# Minibinder variants against a Bacteroides LytTR family protein

The target is a LytTR family DNA-binding domain-containing protein from Bacteroides, possibly a single domain of it: MDNLIFTSESVILYERKRIHALKYEEIICITTDRPYLVITTVESLQMFIQMSLSKVGELLPDYFCLCNQSTIINLTYAYLYEEHNGHFFVSLSAMLEPFEVSRRCKRNIKNKMLYINKNRGL

The starting design is a 68-residue helical minibinder: ETDAEKYFRLLDEGEADGLLPRRVAERHRRFARNLREDARITAFGRRALRHQVRYTERVLAAERRLAQ

Here is the predicted structure of the unmutated complex.
């Protein structure tokens, strides 16, 4: 069972004989592969943790956003938003398929994107 | 070929083809050794290793397309 500690800049993963520190800036997205969550990093590592998606969402910095029932995205990696036939998609990396954004999550994501762009000079 | 053997092969080929910087390939090799050890012990470790191998394969395929 994984032990996790969320700090101001990192999540600390305690495994059997190892401690891993992941900076939030390294995390592109967190997806589900029940009973686990899968953290995907910018250098293409996928780390498995055992925690609910909603709980992780509460502990992450506010630029992480739920985009559908199975996915939290790091909005600082979002580079393309598209609408196709009434469905909204966000792209985070050329290495990943776009994520569908649920209608419930669309407004929150758009609001956070405006906030993030304003604060980062984009 | 085992999942671990495939992972190391993908990393060697990716580095040789210029798709992975050496620093990134070395980070992956350390990760691969950890996953190989975990996979010997648990079903969780075997699942995590297989998942990483599949993802790495997809990433390298995408990188090759972008290099064209």
């Amino acid at each position: 069972m994984d032990n996790l500690i969320f700090t101001s800049e990192s999540v600390i993963l305690y495994e059997r004989k190892r401690i891993h520190a992941l900076k939030y800036e390294e995390i592109i997205c967190i997806t589900t592969d029940r009973p686990y969550l899968v953290i995907t990093t910018v250098e293409s590592l996928q780390m498995f943790i055992q925690m609910s998606l909603s709980k992780v969402g509460e502990l992450l910095p506010d630029y992480f956003c739920l985009c559908n029932q199975s996915t939290i995205i790091n909005l600082t990696y979002a580079y393309l938003y598209e609408e196709h036939n009434g469905h909204f998609f966000v792209s985070l990396s050329a290495m990943l398929e776009p994520f569908e954004v649920s209608r419930r999550c669309k407004r929150n994501i758009k609001n956070k994107m405006l906030y993030i762009n304003k604060n980062r000079g984009l | 070929e085992t999942d671990a053997e495939k992972y190391f092969r993908l990393l060697d080929e990716g580095e040789a083809d210029g798709l992975l910087p050496r620093r990134v390939a070395e980070r992956h090799r350390r990760f691969a050794r950890n996953l190989r050890e975990d996979a010997r012990i648990t079903a969780f470790g075997r699942r995590a290793l297989r998942h990483q191998v599949r993802y790495t394969e997809r990433v390298l395929a995408a990188e090759r397309r972008l290099a064209q």

The site centres on target strands carrying Asp33, Tyr36, Val38, Thr40 and the stretch from Ser44 to Phe48. Nearby target loops add a basic run from Arg16 to Arg18, the acidic Asp2 and Glu43, and a hydrophobic patch from Ala94 to Leu96. The binder meets this surface with helices 2 and 3.

None of these binders has been made or assayed, and all structures and binding effects are computed. Each variant is built on the running best, initially the starting design, and compared with it.

## 1. Y7I

Binder Tyr7, on helix 1, only grazes target Leu45. With isoleucine here, predicted binding is far weaker, and the edit is dropped.

The variant cannot be placed reliably on the target. So slight a contact does not explain the loss, though the tyrosine may help hold the binder's own helices together.

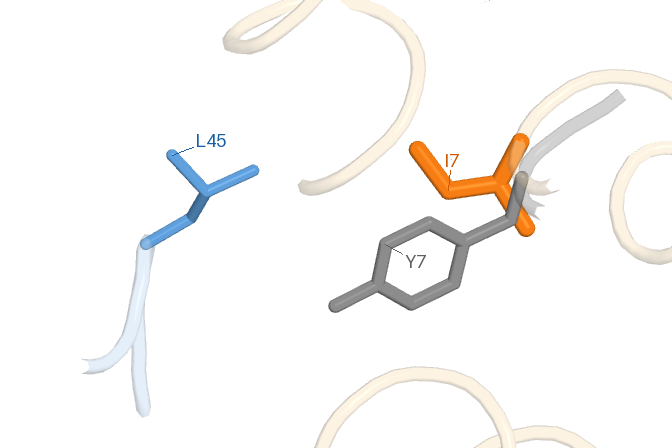
Y7I beside target Leu45, with the old side chain in gray, the new one in orange and target residues in blue. Only one of the repeated predictions is pictured each time, with dashes for its possible hydrogen bonds; the description keeps to bonds found in a majority of the models.

## 2. F44S

Binder Phe44, on helix 3, rests against target Tyr36 and Phe48. Predicted affinity decreases sharply with serine, so the starting design stays.

No dependable binding mode emerges. Serine is probably too short to cover the two target rings.

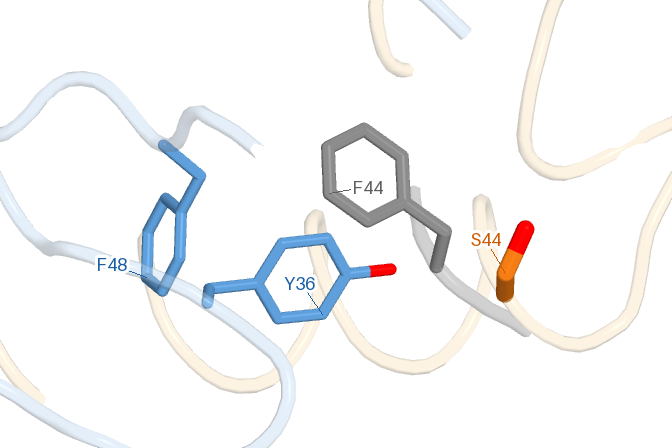
F44S with target Tyr36 and Phe48.

## 3. R27A, N34F, H51R

On binder helix 2, Arg27 forms salt bridges with target Glu26 and Glu43 and leans on target Leu45, while Asn34 hydrogen-bonds to target Arg18. On helix 3, His51 hydrogen-bonds to target Gln46 and touches target Phe48. The variant underperforms badly in silico and is set aside.

Its position on the target is uncertain. Lost hydrogen bonds or crowding by the larger side chains at 34 and 51 could contribute, but the effects cannot be separated.

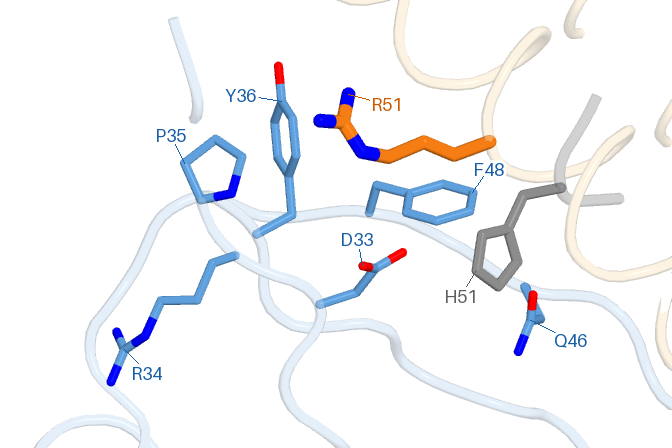
H51R among target Asp33, Tyr36, Gln46 and Phe48.

## 4. R27F, F44Y, V59I

Binder Arg27 pairs with target Glu26 and Glu43, and Phe44 covers target Tyr36 and Phe48. Val59, further along helix 3, meets target Ser44 and Met95. Predicted binding is greatly reduced, and no edit is kept.

The modelled complex is too uncertain to interpret. The edits remove a charge and add bulk to helix 3, and either might disturb the fit.

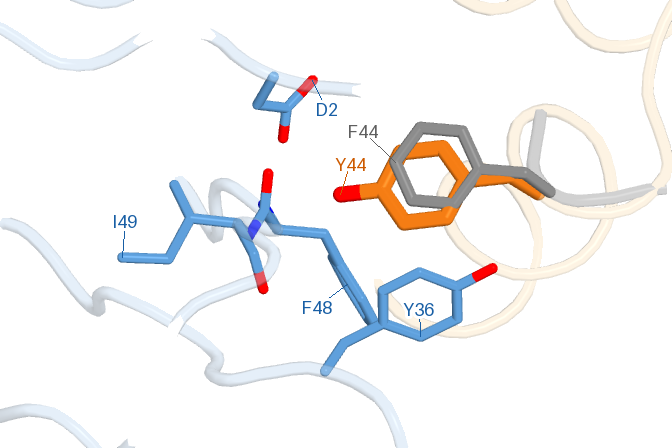
F44Y, overlaid on the earlier design's pose, near target Asp2, Tyr36 and Phe48.

## 5. Y55L

Binder Tyr55, on helix 3, lies across target Thr40, Ser44, Gln46 and Leu96. Leucine is predicted to impair binding severely and is not carried forward.

The variant finds no convincing placement. A branched aliphatic side chain probably cannot match the broad, flat contact that a ring makes with these strands.

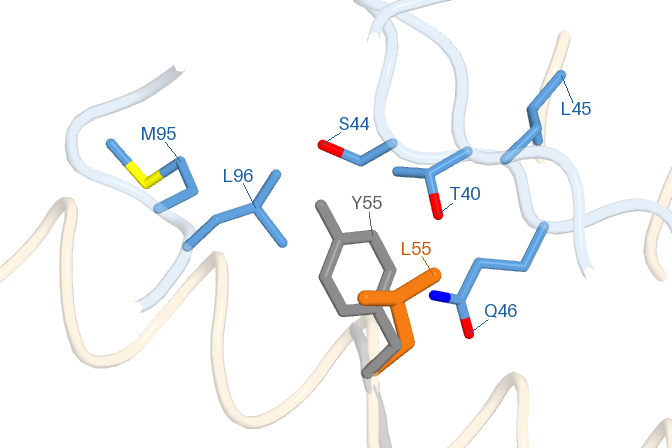
Y55L, laid onto the earlier design's pose, with target Thr40, Ser44, Gln46 and Leu96.

## 6. Y55F

This edit removes the hydroxyl from binder Tyr55, the ring over target Thr40, Ser44, Gln46 and Leu96. Predicted affinity increases, and the variant becomes the running best.

Phe55 touches the same target residues, so the contacts alone do not explain the gain. The tyrosine makes no modelled hydrogen bond to the target, and removing its hydroxyl may spare the cost of burying an unpaired polar group.

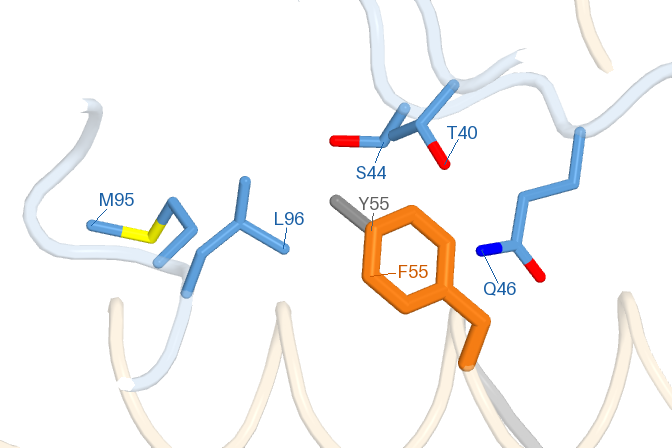
Y55F against target Thr40, Ser44, Gln46 and Leu96.

## 7. Y7V, R27N, I41W

Binder Tyr7 brushes target Leu45, and Arg27 pairs with target Glu26 and Glu43. Ile41, at the end of helix 2, just reaches target Arg16. Predicted binding is much weaker, and the running best stands.

No trustworthy complex is obtained. Y7V is a plausible contributor, since the similar Y7I is damaging alone, but it is not isolated here.

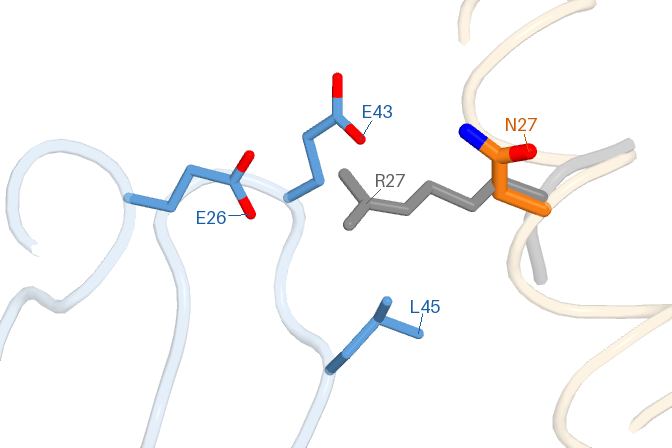
R27N, superposed on the earlier design's pose, near target Glu26, Glu43 and Leu45.

## 8. R27Q, F44D, L66A

Binder Arg27 bridges to target Glu26 and Glu43, and Phe44 sits on target Tyr36 and Phe48. Leu66, near the end of helix 3, skims target Ala94 and Met95. Together the edits decrease predicted affinity steeply and are discarded.

The binder's placement is unresolved. Aspartate, like serine, may be too short and polar for the aromatic patch, although the other edits could share the blame.

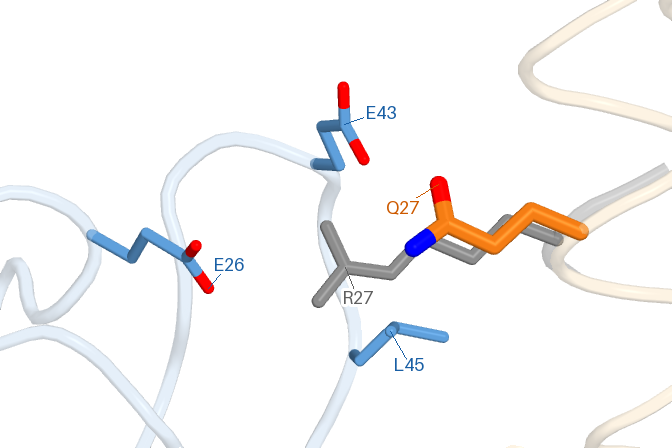
R27Q, overlaid on the earlier design's pose, with target Glu26, Glu43 and Leu45.

## 9. H28V, H51V, E63W

Binder His28, on helix 2, hydrogen-bonds to the backbone of target Glu43 and contacts target Ser44 and Leu45. On helix 3, His51 bonds to target Gln46 and lies against target Val38 and Phe48, while Glu63 touches target Met95. This variant underperforms the running best by a wide margin in silico and is dropped.

There is no reliable model of its contacts. Valine side chains cannot replace either histidine's hydrogen bond, a likely cost that cannot be separated from the effect of the bulky tryptophan.

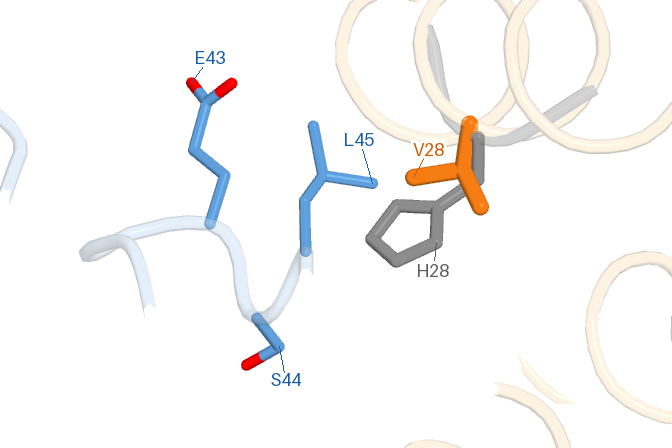
H28V, laid onto the earlier design's pose, beside target Glu43, Ser44 and Leu45.

## 10. A48Y

Binder Ala48, on helix 3, sits directly against target Phe48. Predicted binding is strongly reduced with tyrosine, so alanine stays.

No well-defined complex forms in the model. The helix probably approaches the target too closely here to admit a large ring.

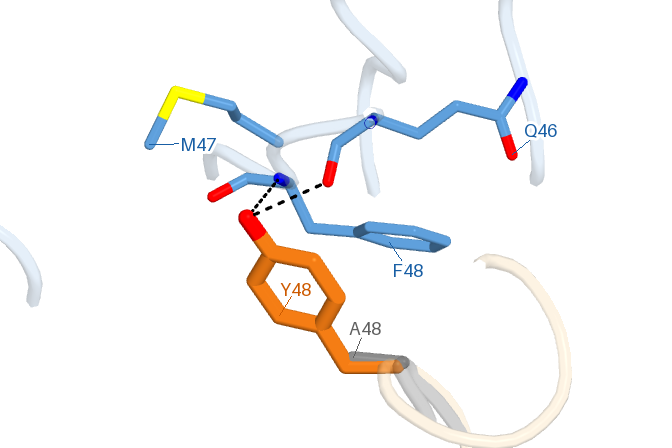
A48Y with target Gln46, Met47 and Phe48.

## 11. F31H

Binder Phe31, on helix 2, contacts target Leu45 and Met47. The histidine variant outperforms the running best in silico and replaces it.

His31 keeps both contacts and adds a hydrogen bond to the backbone of target Gln46. Elsewhere, binder His51 gains contact with target Asp33 and binder Gln52 with target Gln46, while binder Arg27 leaves target Leu45. Histidine likely suits this spot because it can both cover hydrophobic side chains and satisfy an exposed backbone group.

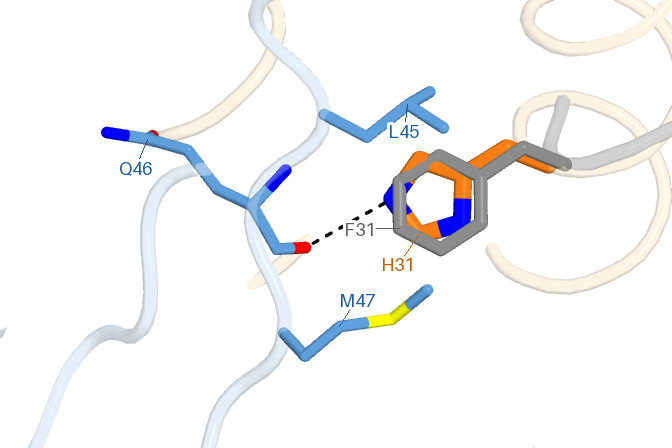
F31H against target Leu45, Gln46 and Met47.

## 12. E63L

Binder Glu63 lies against target Met95. With leucine, predicted binding is essentially unchanged, and the running best remains as it is.

Leu63 touches the same methionine. A hydrophobic side chain is a natural partner for it, but the nonpolar stem of glutamate may already serve about as well.

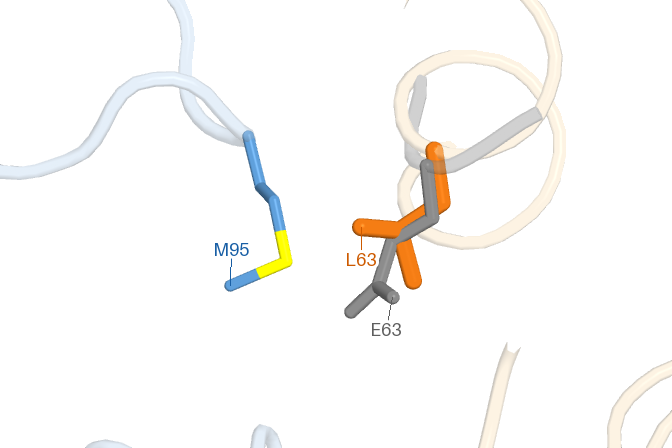
E63L beside target Met95.

## 13. I41E, F44K, E63L

Binder Ile41 has no lasting contact with the target, Phe44 covers target Tyr36 and Phe48, and Glu63 meets target Met95. Predicted binding is stronger, and all three edits enter the running best.

Glu41 forms salt bridges with target Arg16 and Lys17. Lys44 still lies on both target rings and also pairs with target Asp2, its long hydrocarbon chain apparently supplying the coverage that serine lacks. Leu63 stays on target Met95, and binder Arg47 loses a hydrogen bond to the backbone of target Asp33. Since E63L alone is neutral, the gain probably comes from the new charge pairing at 41, 44 or both.

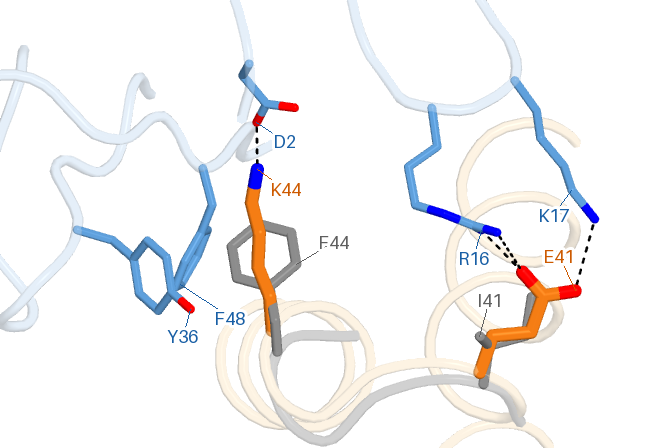
F44K and I41E with target Asp2, Arg16, Lys17, Tyr36 and Phe48.

## 14. Y7W, E37D, E41D

Binder Tyr7 lightly contacts target Leu45. On helix 2, Glu37 pairs with target Lys17 and Arg18, and Glu41 with target Arg16 and Lys17. Predicted affinity decreases, and the edits are left behind.

Asp41 keeps its salt bridges, but neither Trp7 nor Asp37 holds on to the target. Binder Gln52 and Val59 gain contact with target Leu45 and Ser44, respectively. Aspartate at 37 seems too short to reach the basic loop, though replacing Tyr7 may also matter.

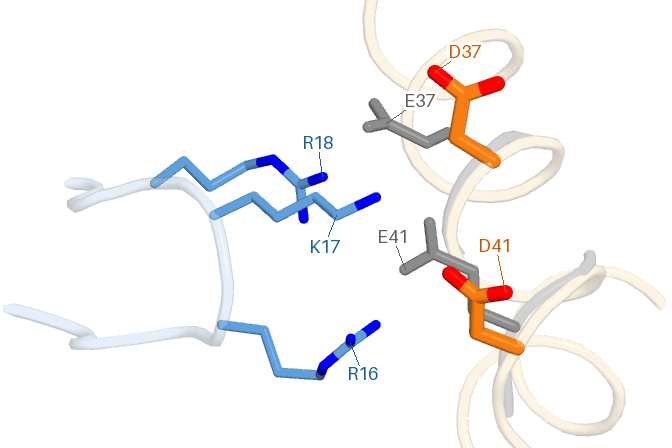
E41D and E37D facing target Arg16, Lys17 and Arg18.

## 15. V24H, N34R, R47D

On binder helix 2, Val24 touches target Glu43 and Asn34 touches target Arg18. Arg47, on helix 3, pairs with target Asp33, bonds to the backbone of target Arg34 and rests on target Tyr36. The combination is predicted to impair binding and is not kept.

His24 adds a hydrogen bond to the backbone of target Glu43. However, the binder's new Arg34 puts a positive charge beside target Arg18, and Asp47 loses the arginine's polar contacts, only grazing target Tyr36 and Phe48. Either charge change could outweigh the added bond.

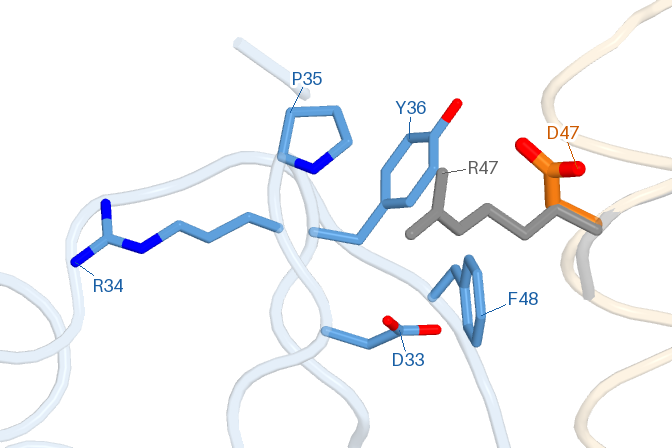
R47D near target Asp33, Arg34, Tyr36 and Phe48.

## 16. R27A

In the running best, binder Arg27 lies against target Glu43 and forms a salt bridge with it. Alanine leaves predicted affinity about level, and arginine is retained.

Ala27 makes only a glancing contact with target Leu45. The salt bridge appears to be worth little in this design, perhaps because water competes for both charges. This also cautions against blaming position 27 for the earlier combined losses.

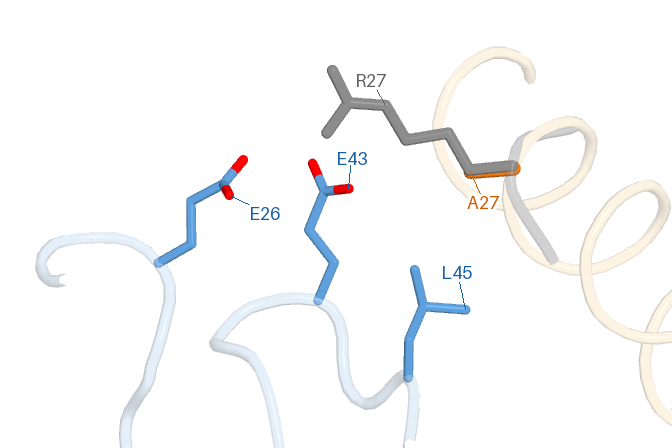
R27A with target Glu26, Glu43 and Leu45.

## 17. N34D, F55H, L66A

Binder Asn34 touches target Arg18, Phe55 spans target Thr40, Ser44, Gln46 and Leu96, and Leu66 rests on target Ala94. Predicted binding is roughly unchanged, so the edits are not adopted.

Asp34 gains a salt bridge with target Arg18, as does binder Arg23 with target Glu43. His55 reaches only target Ser44 and Gln46, Ala66 makes no stable contact, and binder Ala62 leaves target Met95. Better charge pairing may be offsetting poorer hydrophobic coverage.

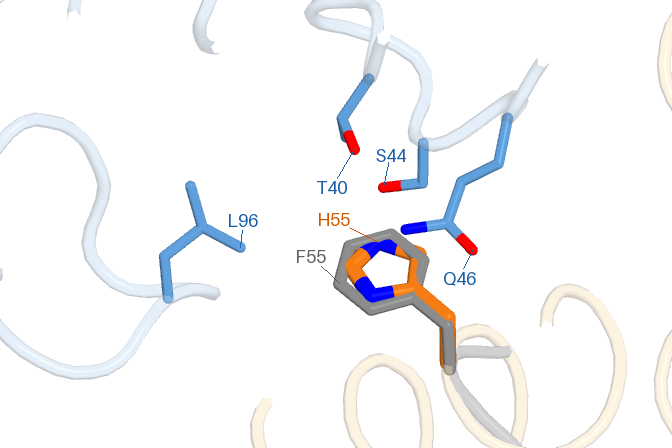
F55H with target Thr40, Ser44, Gln46 and Leu96.

## The best design

Variant 13 ranks highest, with predicted binding far stronger than that of the starting design. It carries F31H, I41E, F44K, Y55F and E63L.

Its sequence is: ETDAEKYFRLLDEGEADGLLPRRVAERHRRHARNLREDARETAKGRRALRHQVRFTERVLAALRRLAQ

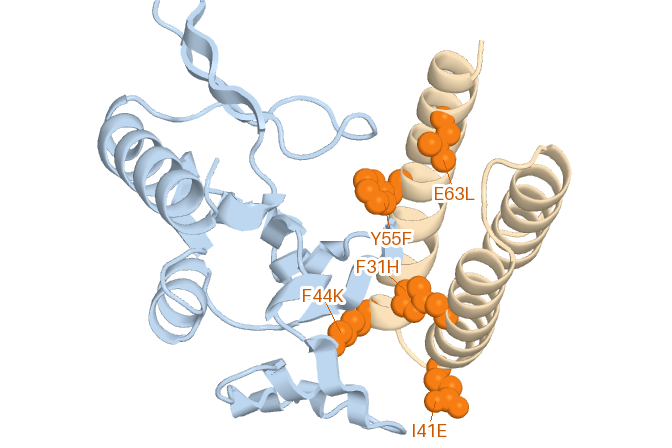
The final complex, with the target in pale blue, the binder in pale orange and side chains that differ from the start as orange spheres.

## What this target wants from a binder

Along the target strand, the predictions favor side chains that both pack and hydrogen-bond. Binder His28, His31 and Gln52 engage the target backbone from Glu43 to Gln46, and binder His51 bonds to target Gln46. Of these, only position 31 is varied alone.

The favored packing residues are a flat ring at binder position 55, with phenylalanine the best of those tried, and a small side chain at 48. Position 44 appears to need enough length to cover target Tyr36 and Phe48, as phenylalanine and lysine have.

Around this core, the predictions favor complementary charges, though the evidence comes from combined edits. Binder Glu37 and Glu41 face the target's basic loop, while binder Lys44 and Arg47 meet target Asp2 and Asp33. Binder positions 27 and 63 tolerate alanine and leucine, respectively.

The predictions argue against a short polar residue at 44, a large ring at 48, leucine at 55 and, less certainly, like charges opposite target Arg18 or Asp33. They also favor keeping binder Tyr7, despite its minimal contact with the target.